# Reading a minibinder interface on a YubB ferredoxin-like domain

The surface this binder covers is built from strands, the loops beside them and a stretch of helix. It mixes aromatic and aliphatic side chains with polar and acidic ones. It belongs to a YubB ferredoxin-like domain-containing protein, and the sequence shown may be just one domain of that protein.

Target sequence: MSPRQWGFDPNSGGSKIPPNVKTDVEKRIFALAEKEFKGKYTRLEIRFRSQFCYIDAYTEPVLTEGWPPDDWSESREEYAERLRNTPTHLCRLRYFGNDEWGFAFYTYSHEKYELSMYDDGQFTGTPERAFLISAGAYLNE

Starting binder: DFEEIFKDLSSEEGLKIFSERMKEIKKENYFASFFKVFSEFMEEYGVSKTSDNISQYVINLIKLMVAFDRYERR

Predicted starting complex, target first:
Amino acid sequence: MSPRQWGFDPNSGGSKIPPNVKTDVEKRIFALAEKEFKGKYTRLEIRFRSQFCYIDAYTEPVLTEGWPPDDWSESREEYAERLRNTPTHLCRLRYFGNDEWGFAFYTYSHEKYELSMYDDGQFTGTPERAFLISAGAYLNE
Amino acid sequence: DFEEIFKDLSSEEGLKIFSERMKEIKKENYFASFFKVFSEFMEEYGVSKTSDNISQYVINLIKLMVAFDRYERR
């Protein structure tokens, strides 16, 4: 039984991502990031789990003047290093086959991925479209 | 204009007012709640979602979702 035939829900279900699709998505996203976001991240990390693809970025922090305060547990250098090694969660993709992906972005206030729509008003789209939206929101200032 | 509206909504005062409206609206999920509040604000600026503006509309919705998330986690 396929969820897509009986009332499609972009926030549930999906299909396990085949190895060739994983490799393809990695190439597509790394190429897009190099083309459109060069200098905006230090490293991208792409992970796959069942129907999901998680895309994270690491960045060079821009520190607030006077932070951390003197009573903070970390020095300014320790704080900066922690931020360098803390990923920004860009998006989670959910695979439905045939290069159709659901899109969710991470809310830090709720500590979870929340469904989003693509910029054409659809709830499925390509990895590139999801990456452009999420990286555009998180990595462009 | 979307850029000017976004600047207003993403200001400290704009996000405070947005947060207050989010507390008044309870929908089945976060996206639905955010979309409803966002669309209500856009209507106050005289902007409705149309087939011609959907791309800019959704891009600004998502940009505001990120800005609001940053505001809320402080």

Every structure and binding outcome here comes from computation, not experiment.

The binder is a 74-residue minibinder that meets the target with its third and fourth helices. Each candidate carries one mutation and is compared with the parent sequence, meaning the best design so far. Residues numbered above 100 belong to the target, and all others to the binder.

## 1. Y30K

Does Y30K do anything to predicted binding at all? Yes, it weakens it greatly.

Y30, in helix 3, rests against the target's H110 and E114. With lysine there, the binder has no reliable modelled placement. A positive charge might seem a good partner for E114, but the broad tyrosine ring probably supplies a contact surface that a thin, flexible chain cannot. Y30 stays.

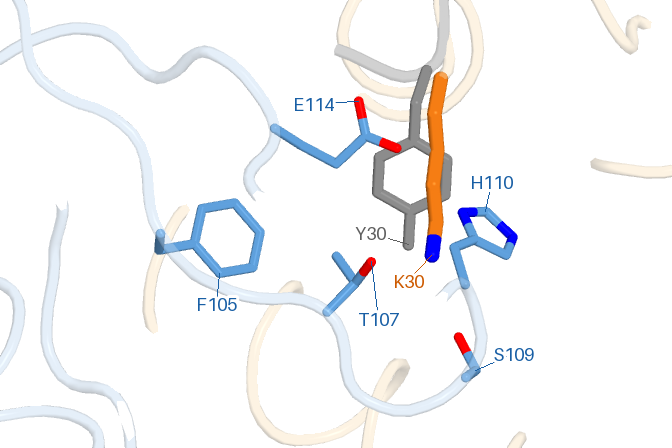
Y30K is overlaid on the parent's pose near target T107, H110 and E114, with the old side chain gray, the new one orange and target residues blue. Throughout, dashed lines are the polar contacts of just the one model drawn; the text counts only contacts that most of the models share.

## 2. D69Y

Is the D69Y variant predicted to be a stronger binder than the parent sequence, or a weaker one? A much weaker one.

D69, in helix 4, touches the target's T107 and Y108. It also hydrogen-bonds to the backbone of Y108 and S109, and to the S109 side chain. A small carboxylate is well suited to gathering hydrogen bonds from a loop. Tyrosine likely breaks that network and crowds the site, and the variant's position on the target becomes uncertain. D69 is retained.

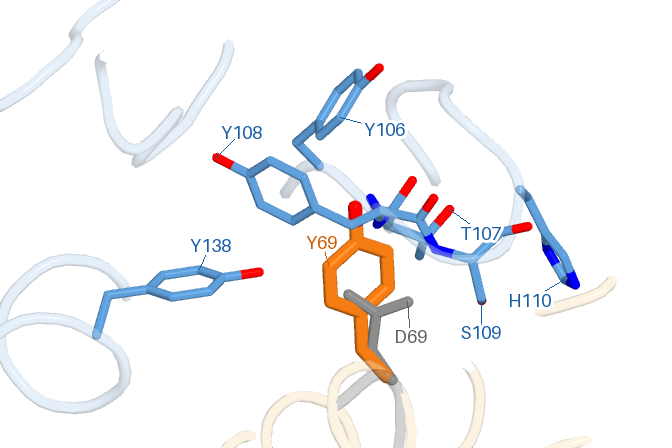
D69Y is overlaid on the parent's pose beside target T107, Y108 and S109.

## 3. E72S

Would you label E72S a gain, a loss or neutral for predicted binding? Neutral.

E72, near the end of helix 4, only grazes the target's S109, and serine does the same. Neither length nor charge seems to matter much at this edge. The mutation is not adopted.

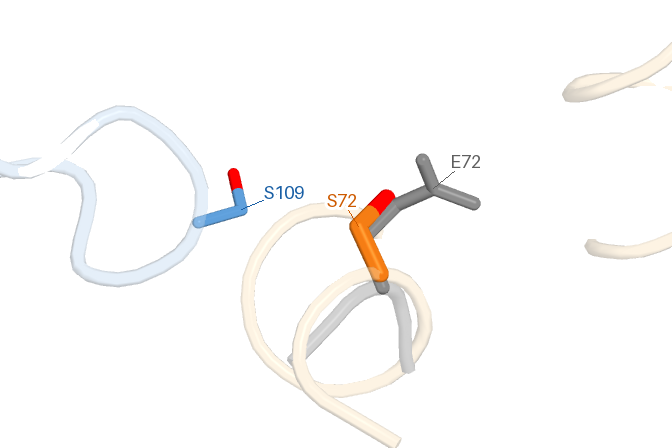
E72S is shown beside target S109.

## 4. F31K

How would you describe the expected impact of F31K on binding? Strongly negative, most likely.

F31, in helix 3, lies against the target's L115, S116, M117 and F123, a largely hydrophobic patch that suits an aromatic ring. Lysine would bring a charge into these oily surroundings, and the modelled complex no longer has a dependable arrangement. The parent keeps F31.

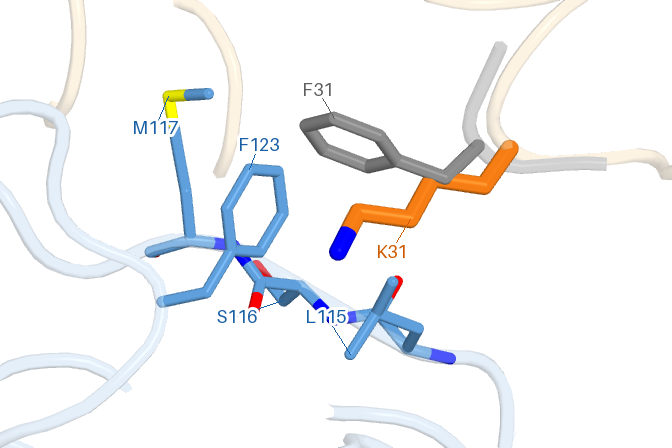
F31K is overlaid on the parent's pose among target L115, S116, M117 and F123.

## 5. F31P

Is predicted binding increased, decreased or unchanged by F31P? Decreased, though less severely than with lysine.

This variant also lacks a trustworthy placement. Proline is uncharged, but it is too small to cover the target patch from L115 to F123 as phenylalanine does, and it can distort a helix. Both substitutions remove the large ring, which suggests that the ring itself matters. F31 stays again.

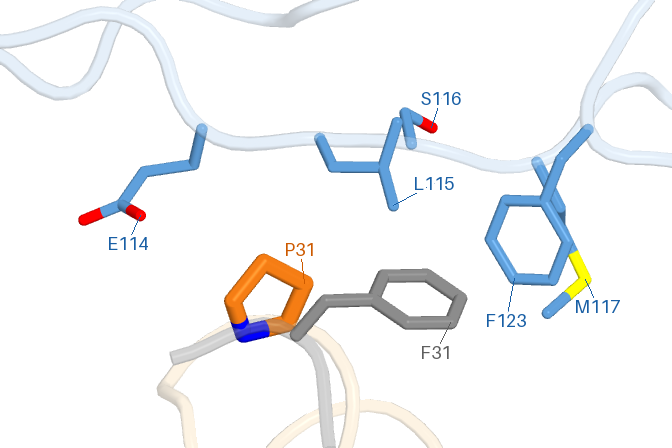
F31P is shown with target L115, S116, M117 and F123.

## 6. I62A

Does I62A make any difference to predicted binding? Yes, it strengthens it.

I62, in the middle of helix 4, contacts the target's I133, whereas alanine meets F105. The neighbours adjust too. Binder F35 reaches target M117 and V58 reaches Y118, while I59 loses D119 and M65 loses F105.

The smaller side chain may let the helices settle more comfortably on the target, so a bulkier hydrophobic residue is not always the better fit. I62A enters the parent sequence.

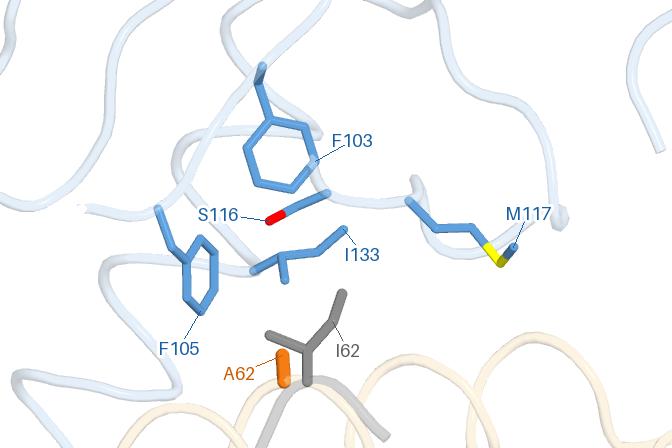
I62A is shown with target F105, M117 and I133.

## 7. K63R

Which better describes the K63R variant in the predictions, a stronger binder or a weaker one? Neither; it binds about equally.

K63, in helix 4, leans on the target's A137, while arginine merely brushes it. The positive charge is preserved, and alanine's side chain offers neither residue a polar partner. This contact appears to count for little, and K63 remains.

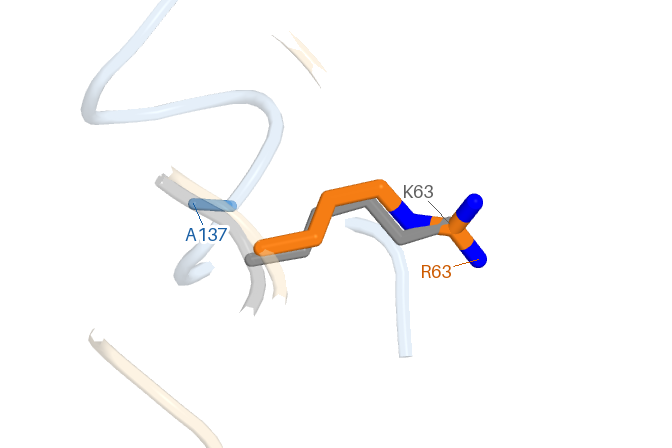
K63R is shown next to target A137.

## 8. R73M

For modelled binding, does R73M count as a gain, a loss or neutral? A gain.

In the current parent, R73 at the end of helix 4 contacts the target's Y108. Methionine lies against both Y108 and S109. An uncharged side chain may sit more easily along this loop than arginine, whose charged tip is costly to shield from water. R73M is carried forward.

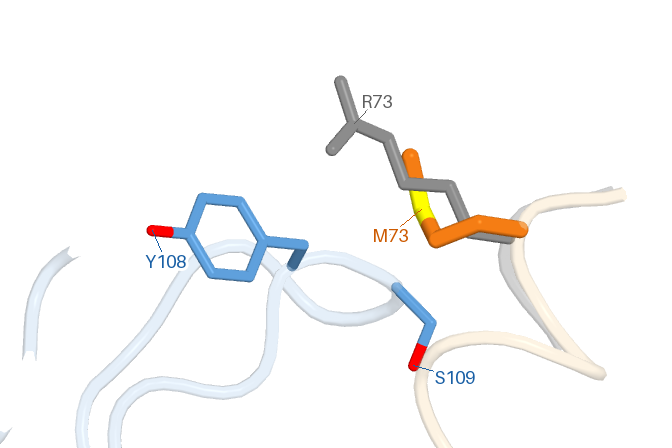
R73M is shown against target Y108 and S109.

## 9. V58N

What impact on binding would you expect from V58N? A large negative one, according to the prediction.

V58, in helix 4, nestles against the target's M117, Y118 and D119. Asparagine holds on to D119 alone, adding a hydrogen bond to its backbone. Other contacts vanish as well: binder F31 with target F123, F35 with M117, and I54 with G121.

Valine's compact, nonpolar shape seems to support the packing around it, and the new hydrogen bond evidently does not make up for that loss. V58 is kept.

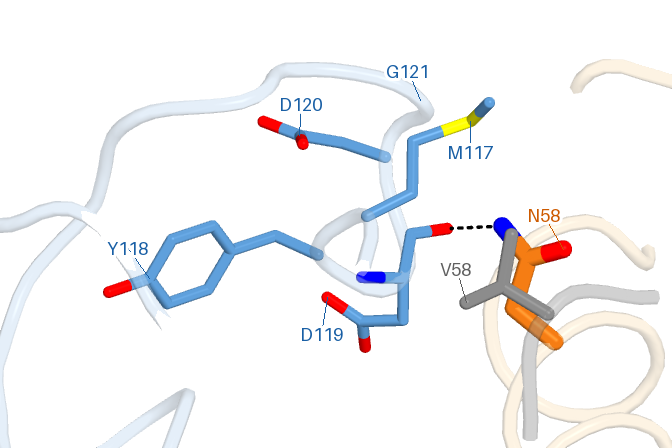
V58N is shown with target M117, Y118, D119 and G121.

## 10. T50S

Would you classify predicted binding after T50S as increased, decreased or unchanged? Unchanged.

T50 sits in a binder loop and makes no lasting contact with the target. Nor does serine, so removing a methyl group here has little to act on. The parent is left as it is.

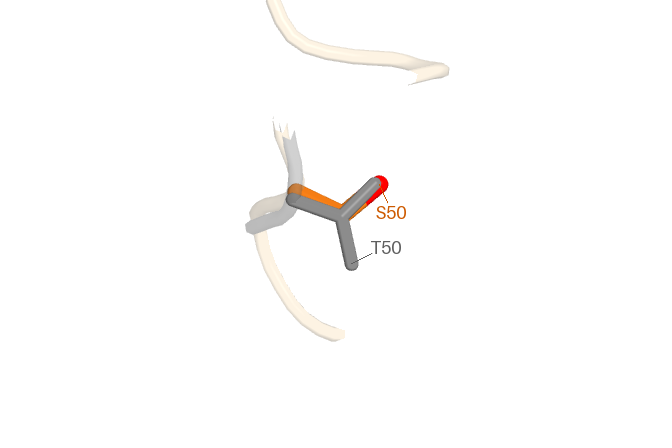
T50S is shown with no target residue near enough to draw.

## 11. I54L

Does I54L affect predicted binding at all? Not really, it is neutral.

I54, early in helix 4, rests on the target's D120 and G121, and leucine covers the same residues. The loop seems indifferent to where the side chain branches. Neighbouring S55 picks up a hydrogen bond to target D119, with no clear benefit. I54 stays.

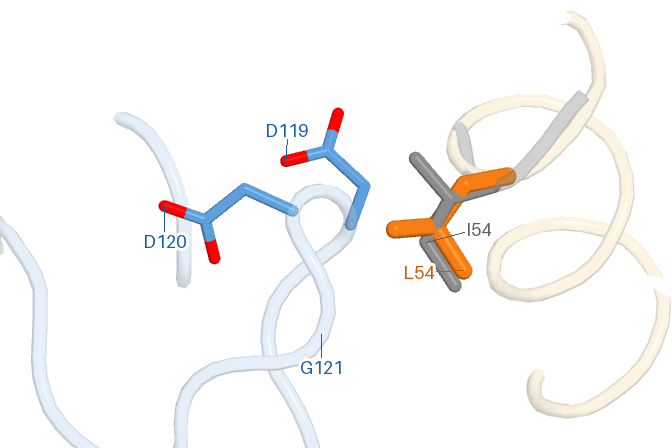
I54L is shown beside target D119, D120 and G121.

## 12. S55K

Is the S55K variant expected to bind more strongly than the parent sequence, or more weakly? More strongly.

S55, in helix 4, forms a hydrogen bond between its own backbone and that of the target's D119. Lysine instead lies against D119. A positive charge near an acidic loop could help, but no salt bridge appears, and the contacts do not clearly explain the gain. S55K joins the parent sequence.

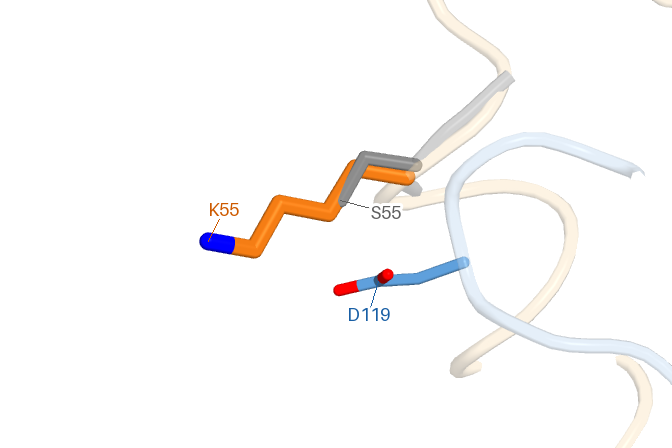
S55K is shown next to target D119.

## 13. M73L

In predicted binding, is M73L a gain, a loss or neutral? Neutral.

Leucine touches the target's Y108 and S109 just as methionine does at the end of helix 4. Both are nonpolar and similar in size, so the site does not appear to need methionine's sulfur or flexibility. M73 remains.

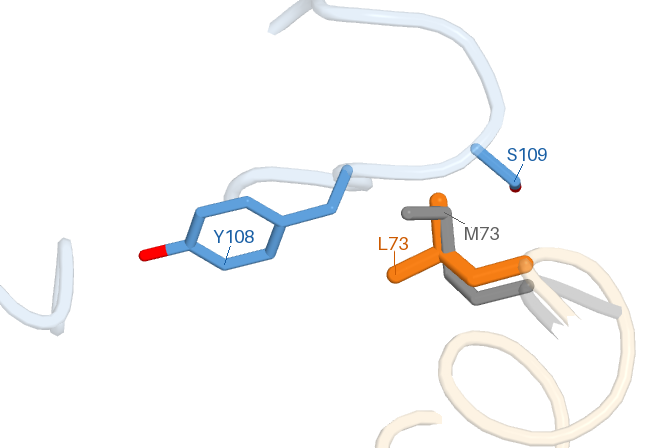
M73L is shown against target Y108 and S109.

## 14. M65R

How would you describe the modelled effect of M65R on binding? Positive, most likely.

M65, in helix 4, has lost its contact with the target's F105 since I62A and only skims S116. Arginine regains F105 and hydrogen-bonds to the backbone of E114 and L115.

Its long chain can lie against an aromatic ring while its tip donates hydrogen bonds to backbone carbonyls. That pairing probably suits a spot where nonpolar surface adjoins exposed backbone. M65R is carried forward.

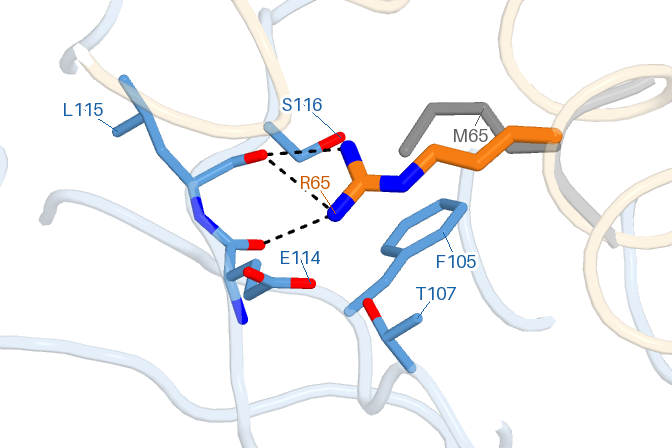
M65R is shown with target F105, E114, L115 and S116.

## 15. Y45R

Does Y45R leave predicted binding increased, decreased or unchanged? Unchanged.

Position 45 is in helix 3, but neither tyrosine nor arginine engages the target consistently from there. A backbone hydrogen bond appears elsewhere, between binder K55 and target D119, without shifting the outcome. Y45 is retained.

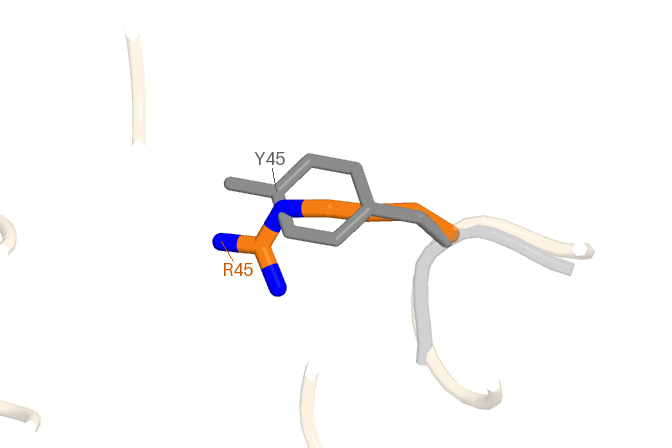
Y45R is shown with no target residue close enough to include.

## 16. K55S

Does K55S do anything to expected binding? Not really, it is neutral.

Restoring serine trades lysine's contact with the target's D119 for the earlier backbone hydrogen bond. S55K is a predicted gain in candidate 12, yet undoing it here costs nothing evident. The parent now contains R65, so lysine's benefit may depend on the rest of the sequence, or may be less robust than it first looks. K55 stays, though it is not essential in this setting.

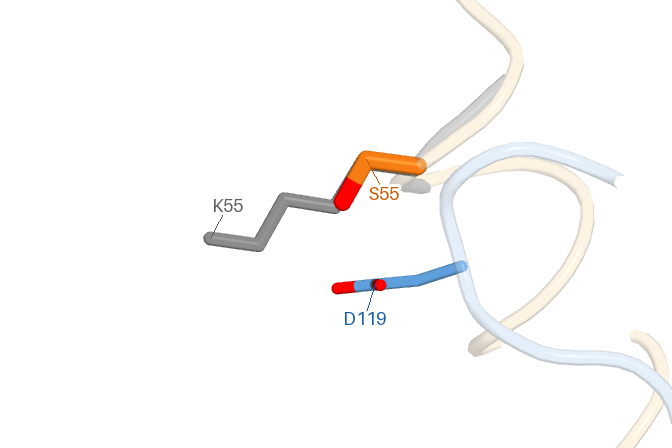
K55S is shown next to target D119.

## 17. M73H

Is the M73H variant a stronger or a weaker binder in the predictions? Neither; it matches the parent sequence.

Histidine preserves methionine's contacts with the target's Y108 and S109. Since this polar ring does as well as methionine and leucine, strict hydrophobicity is unlikely to be the requirement. All three are shorter than the original arginine and usually uncharged, which may be what matters. M73 is kept.

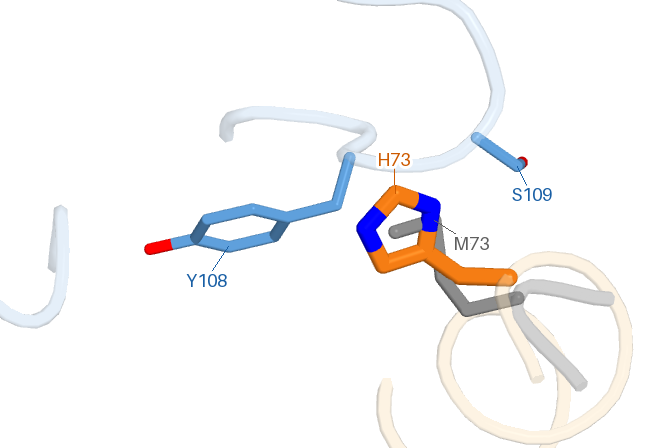
M73H is shown against target Y108 and S109.

## 18. R70K

Should R70K be labelled a gain, a loss or neutral for computed binding? Neutral.

R70, in helix 4, forms a salt bridge with the target's E141, and lysine maintains it. The backbone hydrogen bond between binder K55 and target D119 also reappears. Either basic side chain seems adequate, although this swap cannot tell us what the salt bridge is worth. R70 remains.

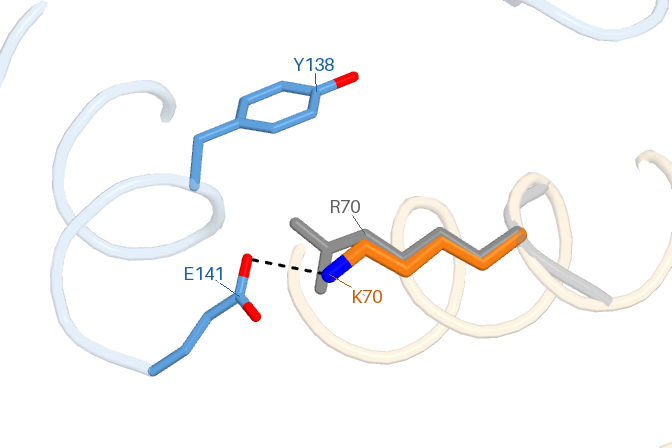
R70K is shown with target Y138 and E141.

## 19. I54V

What impact is I54V predicted to have on binding? A negligible one, most likely.

The shorter valine still reaches the target's D120 from helix 4 but gives up isoleucine's contact with G121. Binder K55 again gains its backbone hydrogen bond to D119. Together with I54L, this suggests that the position tolerates modest changes in aliphatic size and shape. I54 stays.

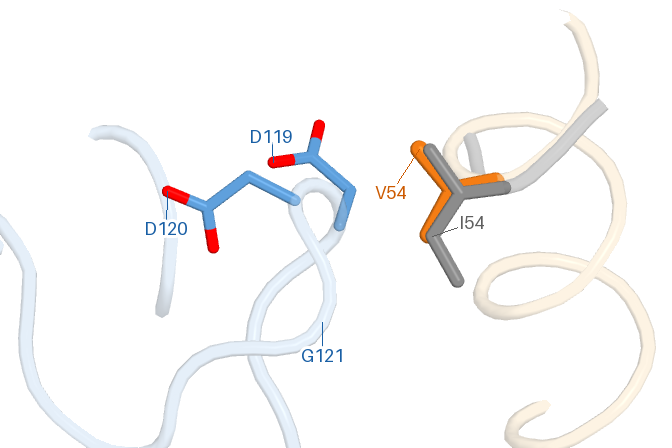
I54V is shown beside target D119, D120 and G121.

## The resulting design

The best design overall is candidate 14, which combines S55K, I62A, M65R and R73M. It is predicted to bind far better than the starting design, and its interface is modelled with confidence.

Final sequence: DFEEIFKDLSSEEGLKIFSERMKEIKKENYFASFFKVFSEFMEEYGVSKTSDNIKQYVINLAKLRVAFDRYEMR

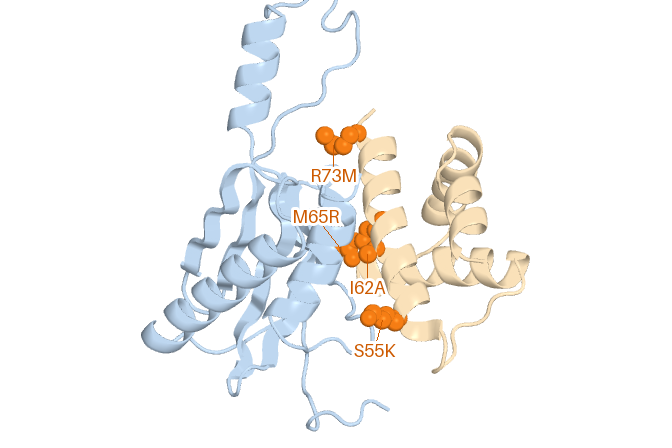
The whole final complex is shown with the target pale blue, the binder pale orange and side chains that differ from the start as orange spheres.

## What this target wants from a binder

The predictions favor aromatic rings on binder helix 3, with Y30 against the target's T107, H110 and E114, and F31 on L115, S116, M117 and F123. On helix 4, they favor a compact nonpolar V58 beside target M117, Y118 and D119, and a small A62 facing F105.

The favored polar residues reach the target's backbone. Binder D69 hydrogen-bonds to Y108 and S109, while R65 bonds to E114 and L115 and also lies against F105.

The edges allow more choice. Methionine, leucine and histidine do equally well at binder position 73, where methionine outperforms arginine. Position 54 accepts isoleucine, leucine or valine, and position 70 pairs with target E141 through either arginine or lysine. Lysine at 55 helps in one setting and ties with serine in another. The changes tried at 45, 50, 63 and 72 make little predicted difference.

The predictions argue against lysine at 30 or 31, proline at 31, tyrosine at 69 and asparagine at 58. They favor preserving the aromatic and nonpolar contacts, avoiding extra bulk at 62, and adding hydrogen bonds where the surrounding packing stays intact.